Scientist: What surface does this minibinder cover on its target, the 6-carboxy-5,6,7,8-tetrahydropterin synthase from Lactobacillus?

Colleague: Mostly the side of a helix, where greasy and polar side chains mix, along with a neighboring short helical stretch and nearby strands and loops. The structures and the effect of each mutation are computed predictions, not measurements.

Scientist: Here is the target sequence: MEKGRGSYKIISFLNAFTTFRMGNHIGSRNANTFEITCYIQTTKNFVTFSELEDAVNNVVRSLTDKDLNMLPKFANKDFSVEILTEYLAVMINNELFVNGNRLVKIEVAQSPTKIFCLDFE

And here is the starting binder: DDEVDEFLDLLLELLKFINKADKSLRKKAEDVYVDKSYPYKQFLKALDDLIDADDDDEDEAEEKLEKAKKELIKAYKEAKKEYKKLKKQ

Predicted complex (target, then binder):
Amino acid sequence: MEKGRGSYKIISFLNAFTTFRMGNHIGSRNANTFEITCYIQTTKNFVTFSELEDAVNNVVRSLTDKDLNMLPKFANKDFSVEILTEYLAVMINNELFVNGNRLVKIEVAQSPTKIFCLDFE
Amino acid sequence: DDEVDEFLDLLLELLKFINKADKSLRKKAEDVYVDKSYPYKQFLKALDDLIDADDDDEDEAEEKLEKAKKELIKAYKEAKKEYKKLKKQ
Repeated sequence: MEKGRGSYKIISFLNAFTTFRMGNHIGSRNANTFEITCYIQTTKNFVTFSELEDAVNNVVRSLTDKDLNMLPKFANKDFSVEILTEYLAVMINNELFVNGNRLVKIEVAQSPTKIFCLDFE
Repeated sequence: DDEVDEFLDLLLELLKFINKADKSLRKKAEDVYVDKSYPYKQFLKALDDLIDADDDDEDEAEEKLEKAKKELIKAYKEAKKEYKKLKKQ
């Protein structure tokens, strides 16, 4: 009913490590830069980009320079951008909901040409 | 371990529900999400603290992680129950 209201787009970069596994063999640790794009809607008449950036970056900073294989769903498994995107969505929405904002779509690029997208609408 | 993984899936399902719900139901669902996702956030923080702990702090960090895991499992069960109630409305 209240369709047509635009989305705010926030882009952030996550620098983090992943560890490749091959069966029982633990391979090399790889450095990654993920581009994270968040599409956010608000219930407020006014919201600043700064408020939205803070919510996204609070989550991104909590993972920065970590080995992402520390996350529970990655334990003893290979890295998956899909699972990373799910974690980001959950944590970012926890930051957004308290201020009347919500994530409607998130995109996580492993590289400029390899992007996983999660849509909640 | 299974409850921790399932909780992420439940929170994602709740997010999809929130984005599709009517205004009156959406606020209730958001409140459940915020309230029940807090223990999940605290568990992840405790896990990070254990990974970063030095030898002097390792035992304390492990104890805090085990307590946080118990709170997470409790929150998962409560969130699952609350979500079922929301879906019936």

Colleague: The binder lays its first two helices across that surface. We compare each mutant with the current lead, initially this starting design. Binder residues we discuss are numbered 52 or lower, and target residues 66 or higher.

Scientist: Take L15W. In the binder's first helix, L15 sits against the target's V90, N93, F97 and F120. What happens?

Colleague: Predicted binding is far weaker. The mutant has no reliable docked position, so its contacts can't be read. Tryptophan is probably too bulky for the space leucine fills.

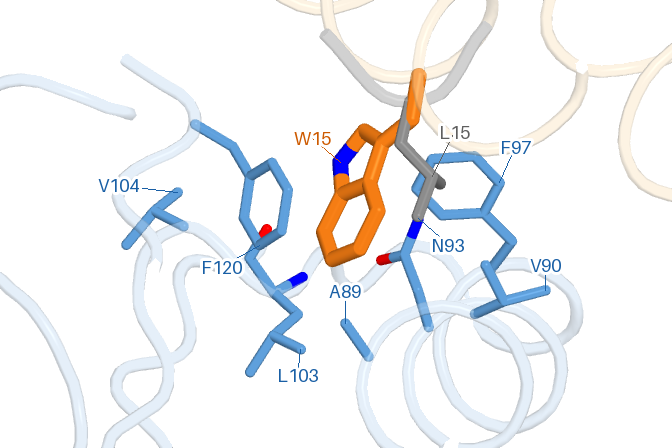
L15W near target A89, V90, N93, F97, L103, V104 and F120, with the old side chain gray, the new one orange and target residues blue. The close-ups each come from a single predicted structure, whose polar contacts are dashed; only those that persist from model to model count as bonds in the text.

Scientist: What about Y33Q, in the second helix? The tyrosine hydrogen bonds to the backbone of target V90 and lies against N93, N94 and F97.

Colleague: It ranks worse. Glutamine keeps only the F97 contact, and binder L15 loses V90 and F97. Tyrosine likely supplies both a broad packing surface and the reach for that hydrogen bond.

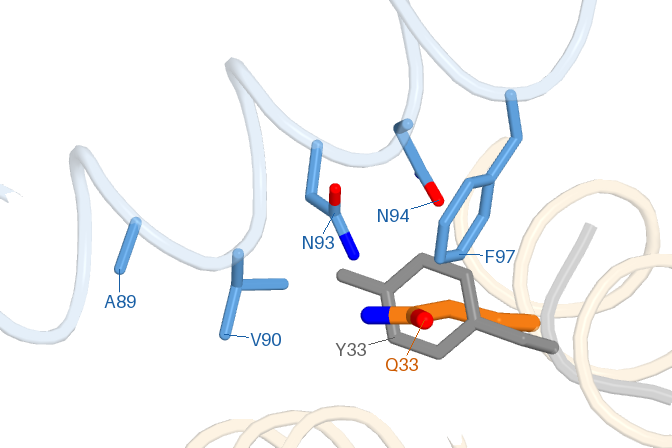
Y33Q with target A89, V90, N93, N94 and F97.

Scientist: Binder L11, in the first helix, rests on target V90. How does L11M fare?

Colleague: Predicted binding is essentially unchanged, so we keep leucine. Methionine also rests on V90, suggesting that either hydrophobic chain can cover it.

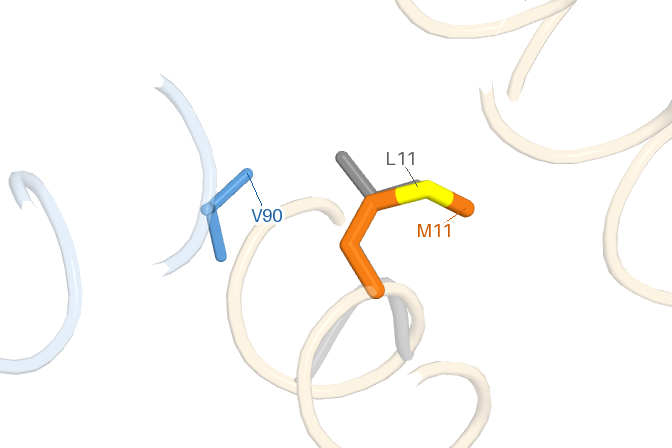
L11M beside target V90.

Scientist: And L15Y, replacing the leucine among target V90, N93, F97 and F120?

Colleague: The modelled interaction gets much weaker. Tyrosine reaches L103 and hydrogen bonds to its backbone, but loses V90. As with tryptophan, a large ring seems to fit poorly here, and the new bond doesn't compensate.

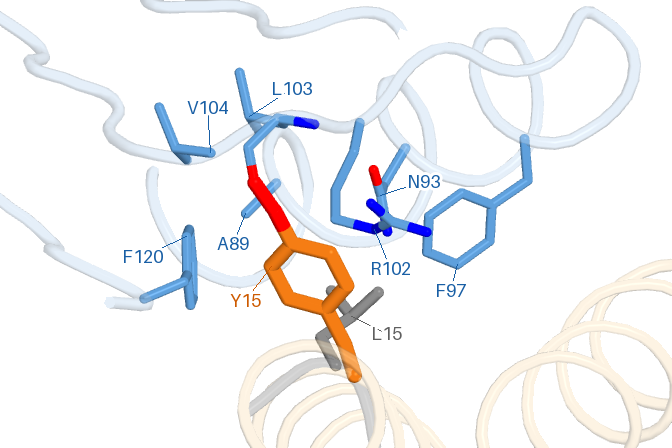
L15Y among target A89, N93, F97, R102, L103, V104 and F120.

Scientist: F43, in the binder's second helix, only grazes target P72. What does F43I do?

Colleague: It is predicted to weaken binding. Isoleucine makes firmer contact with P72, so the contacts don't explain the result. The phenylalanine may help hold the binder's own helices in place.

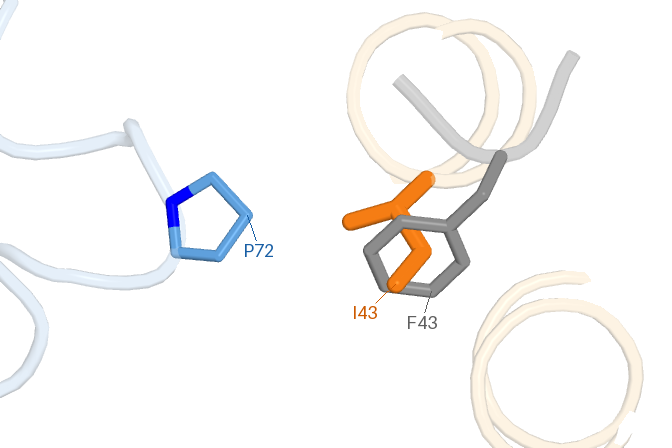
F43I beside target P72.

Scientist: In the same helix, E30 lies against target F97. What comes of E30M?

Colleague: Predicted binding is much stronger, and this mutant becomes the current lead. Methionine keeps F97 and also reaches G100 in the adjoining loop. A flexible, nonpolar chain probably suits that aromatic surface better than a carboxylate, which is costly to shield from water.

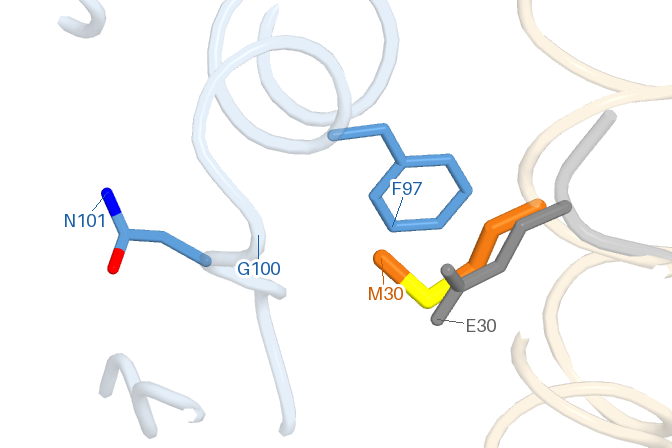
E30M with target F97, G100 and N101.

Scientist: With M30 in place, binder Y33 touches target V90, N93, N94 and F97 and still bonds to the V90 backbone. How does Y33H compare?

Colleague: This mutant ranks worse than the current lead. Histidine stays against V90, N94 and F97 but loses N93 and the hydrogen bond. Its smaller ring probably can't reach as far as tyrosine's hydroxyl.

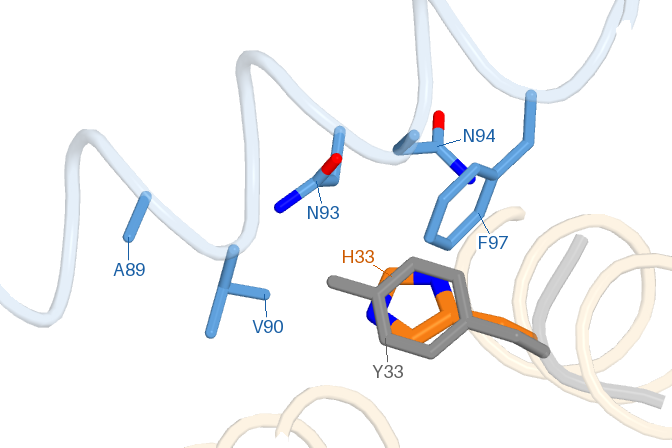
Y33H with target A89, V90, N93, N94 and F97.

Scientist: Y38, on the binder's second helix, just brushes target N94. What about Y38L?

Colleague: The modelled interaction gets weaker. Leucine has no consistent contact with the target, and binder V4, D5 and L8 lose their contacts with P72, K73 and Y87, respectively. Those distant losses suggest a shift in how the binder sits.

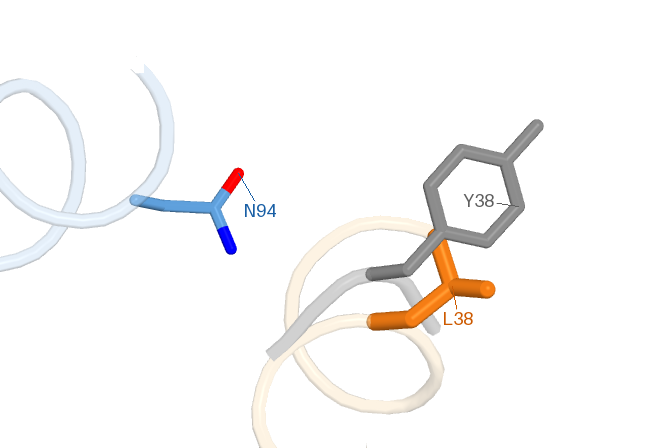
Y38L near target N94.

Scientist: Further along that helix, D48 forms a salt bridge with target K66 and nestles against K66 and M70. What does D48E do?

Colleague: It is predicted to weaken binding sharply. Glutamate keeps the salt bridge but loses the close packing, and the binder's first helix gives up contacts with P72, K73 and Y87. With the charge unchanged, the extra length is the likely problem.

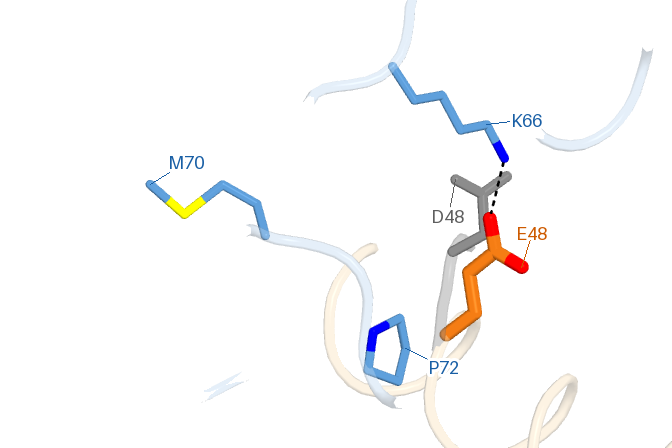
D48E with target K66, M70 and P72.

Scientist: How about Y33M, replacing the tyrosine that bonds to the target's V90 backbone and covers V90, N93, N94 and F97?

Colleague: Predicted binding is far weaker. Methionine retains V90 and F97 but loses both asparagines and the hydrogen bond. Glutamine, histidine and methionine all miss that bond, which suggests the site needs a ring and hydroxyl together.

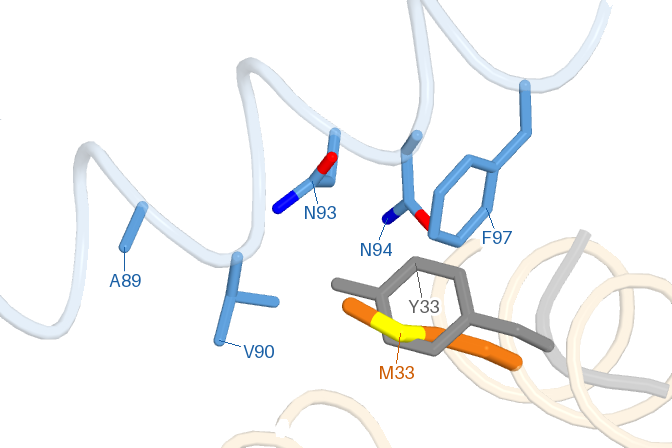
Y33M with target A89, V90, N93, N94 and F97.

Scientist: And F43L, at the binder phenylalanine that skims target P72?

Colleague: It ranks far worse. Leucine makes no lasting target contact, and binder V4, D5 and L8 slip off P72, K73 and Y87. That fits a role for the ring in positioning the helices.

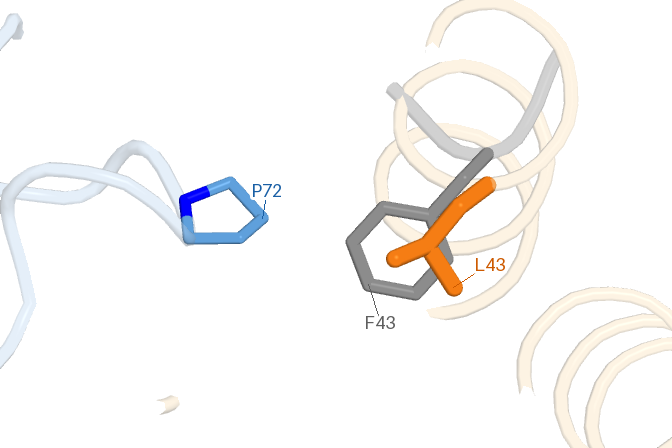
F43L near target P72.

Scientist: N19, in the binder's first helix, hydrogen bonds to target R102 and touches F120. What happens with N19T?

Colleague: The modelled interaction gets considerably weaker. Threonine bonds to the F120 backbone and touches F120 and E121, but the R102 bond is gone. Binder R26 also loses its packing against R102. Asparagine's amide probably reaches the arginine in a way the shorter threonine can't.

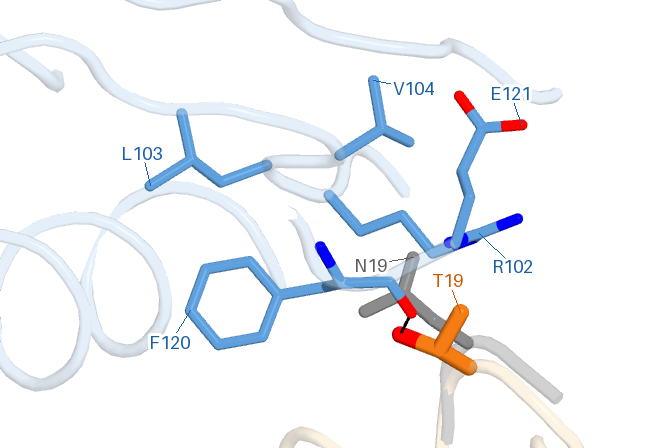
N19T with target R102, L103, V104, F120 and E121.

Scientist: Next door, binder I18 leans on target F97. What does I18F give?

Colleague: Much weaker predicted binding. Phenylalanine touches F97 and R102, but binder L15 loses A89, V90 and F97. The larger side chain seems to make its contacts at that leucine's expense.

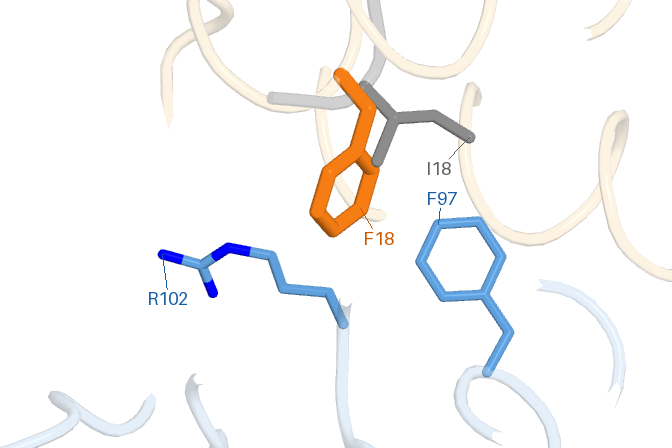
I18F with target F97 and R102.

Scientist: And I18V, changing that same isoleucine against target F97?

Colleague: It ranks about the same, and the current lead keeps isoleucine. Valine still meets F97, so a slightly smaller branched hydrophobic group appears sufficient.

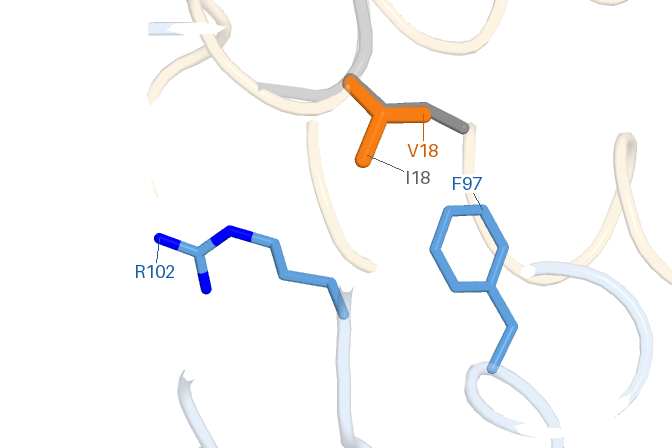
I18V with target F97 and R102.

Scientist: In the current lead, L44 of the second helix sits on target P72. How does L44P do?

Colleague: Predicted binding is weaker. Proline still touches P72, but binder L8 loses Y87, Y40 loses its hydrogen bond to Y87, and D48 no longer lies snugly against K66. Proline lacks the backbone hydrogen a helix uses, so it may distort this stretch.

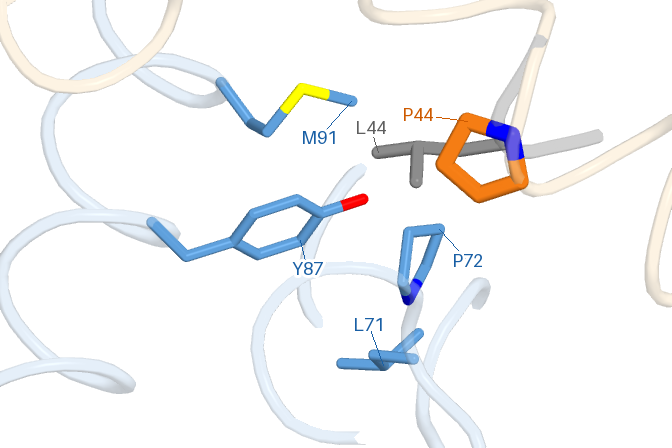
L44P with target L71, P72, Y87 and M91.

Scientist: What about I18N, at the binder's isoleucine contact with target F97?

Colleague: That is predicted to weaken binding greatly. Asparagine remains against F97, while binder L15 loses A89 and Y40 loses Y87. A polar amide is likely a poor partner for the ring. Together with valine and phenylalanine, this points to a need for a compact, nonpolar group.

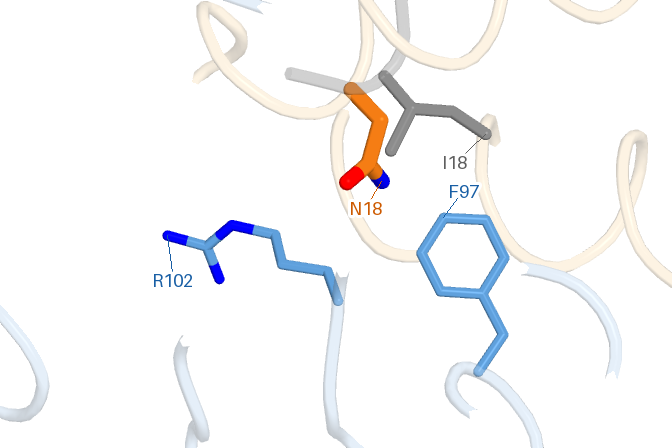
I18N with target F97 and R102.

Scientist: Consider F43Q, where the binder's ring has only that glancing contact with target P72.

Colleague: The mutant ranks much worse. Glutamine settles against P72, but binder L44 loses P72, and L8 and Y40 lose interactions with Y87. Isoleucine, leucine and glutamine all fall short of phenylalanine whether or not they touch P72, so I infer that the ring's role is mainly structural.

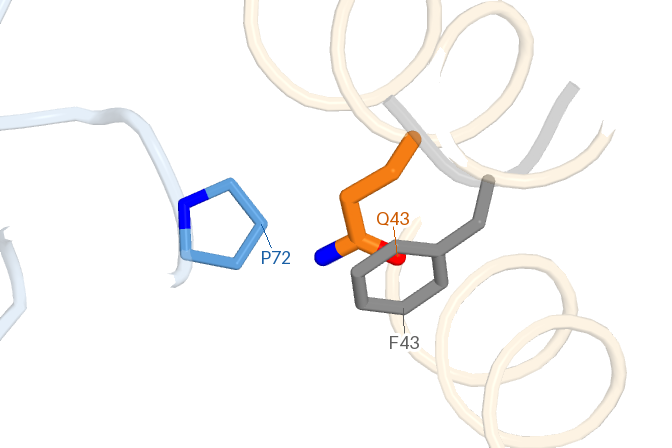
F43Q beside target P72.

Scientist: L8, in the binder's first helix, contacts target K73, Y87 and V90. What is the effect of L8M?

Colleague: The modelled interaction hardly changes, and leucine stays. Methionine keeps Y87 and trades K73 and V90 for E86, while binder Y40 loses Y87 and D5 gains a salt bridge to K77. The gains and losses may roughly cancel.

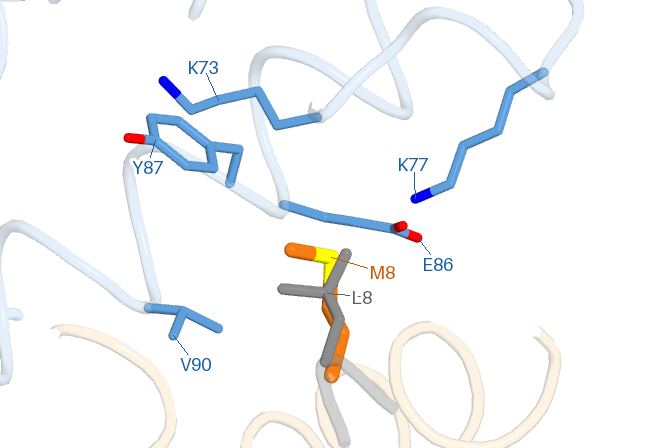
L8M with target K73, K77, E86, Y87 and V90.

Scientist: K16, also in the first helix, lies along target F120. How does K16Y compare?

Colleague: It is predicted to strengthen binding and becomes the current lead. Tyrosine has the same partner, F120, so no new contact explains the gain. Its ring may cover the phenylalanine better than lysine's narrow, flexible chain.

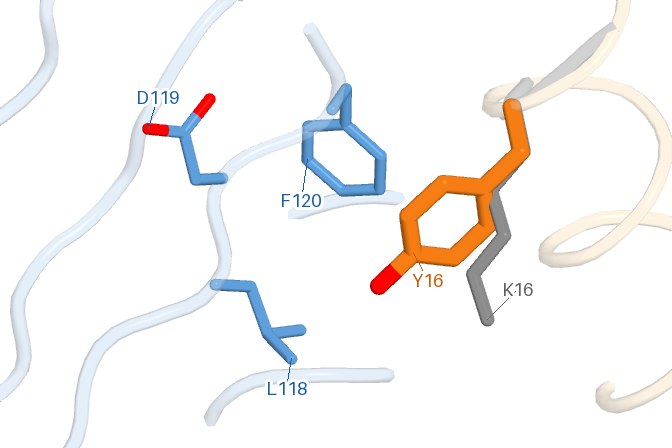
K16Y with target L118, D119 and F120.

Scientist: Which design comes out best overall?

Colleague: The one carrying K16Y/E30M. It ranks far better than the starting design, and its interface is predicted with confidence. Its sequence is: DDEVDEFLDLLLELLYFINKADKSLRKKAMDVYVDKSYPYKQFLKALDDLIDADDDDEDEAEEKLEKAKKELIKAYKEAKKEYKKLKKQ

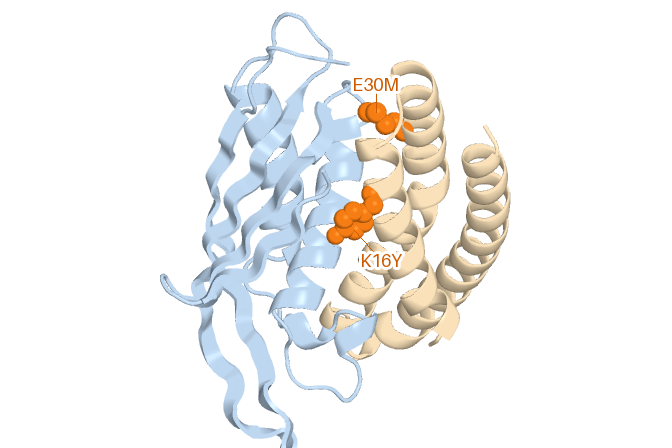
The whole final complex, with the target pale blue, the binder pale orange and the changed side chains, Y16 and M30, as orange spheres.

Scientist: So what does this target want from a binder?

Colleague: The predictions favor well-fitted cover for the target's hydrophobic V90, F97 and F120. On the binder, that means leucine at 15, isoleucine or valine at 18, methionine rather than glutamate at 30, and tyrosine rather than lysine at 16. Positions 8 and 11 accept either leucine or methionine.

They also favor polar groups with the right reach: binder Y33 to the target's V90 backbone, N19 to R102, and D48 to K66. The final model adds salt bridges from binder D9 to K73, K41 to E95 and D52 to K66, and hydrogen bonds from S37 to N94 and Y40 to Y87, though no mutation tests those binder positions.

They disfavor large rings at binder positions 15 and 18, a polar amide at 18, a longer acid at 48 and proline in the helix at 44. They also favor keeping the aromatic Y38 and F43, which make little contact with the target but may support the binder's shape and placement.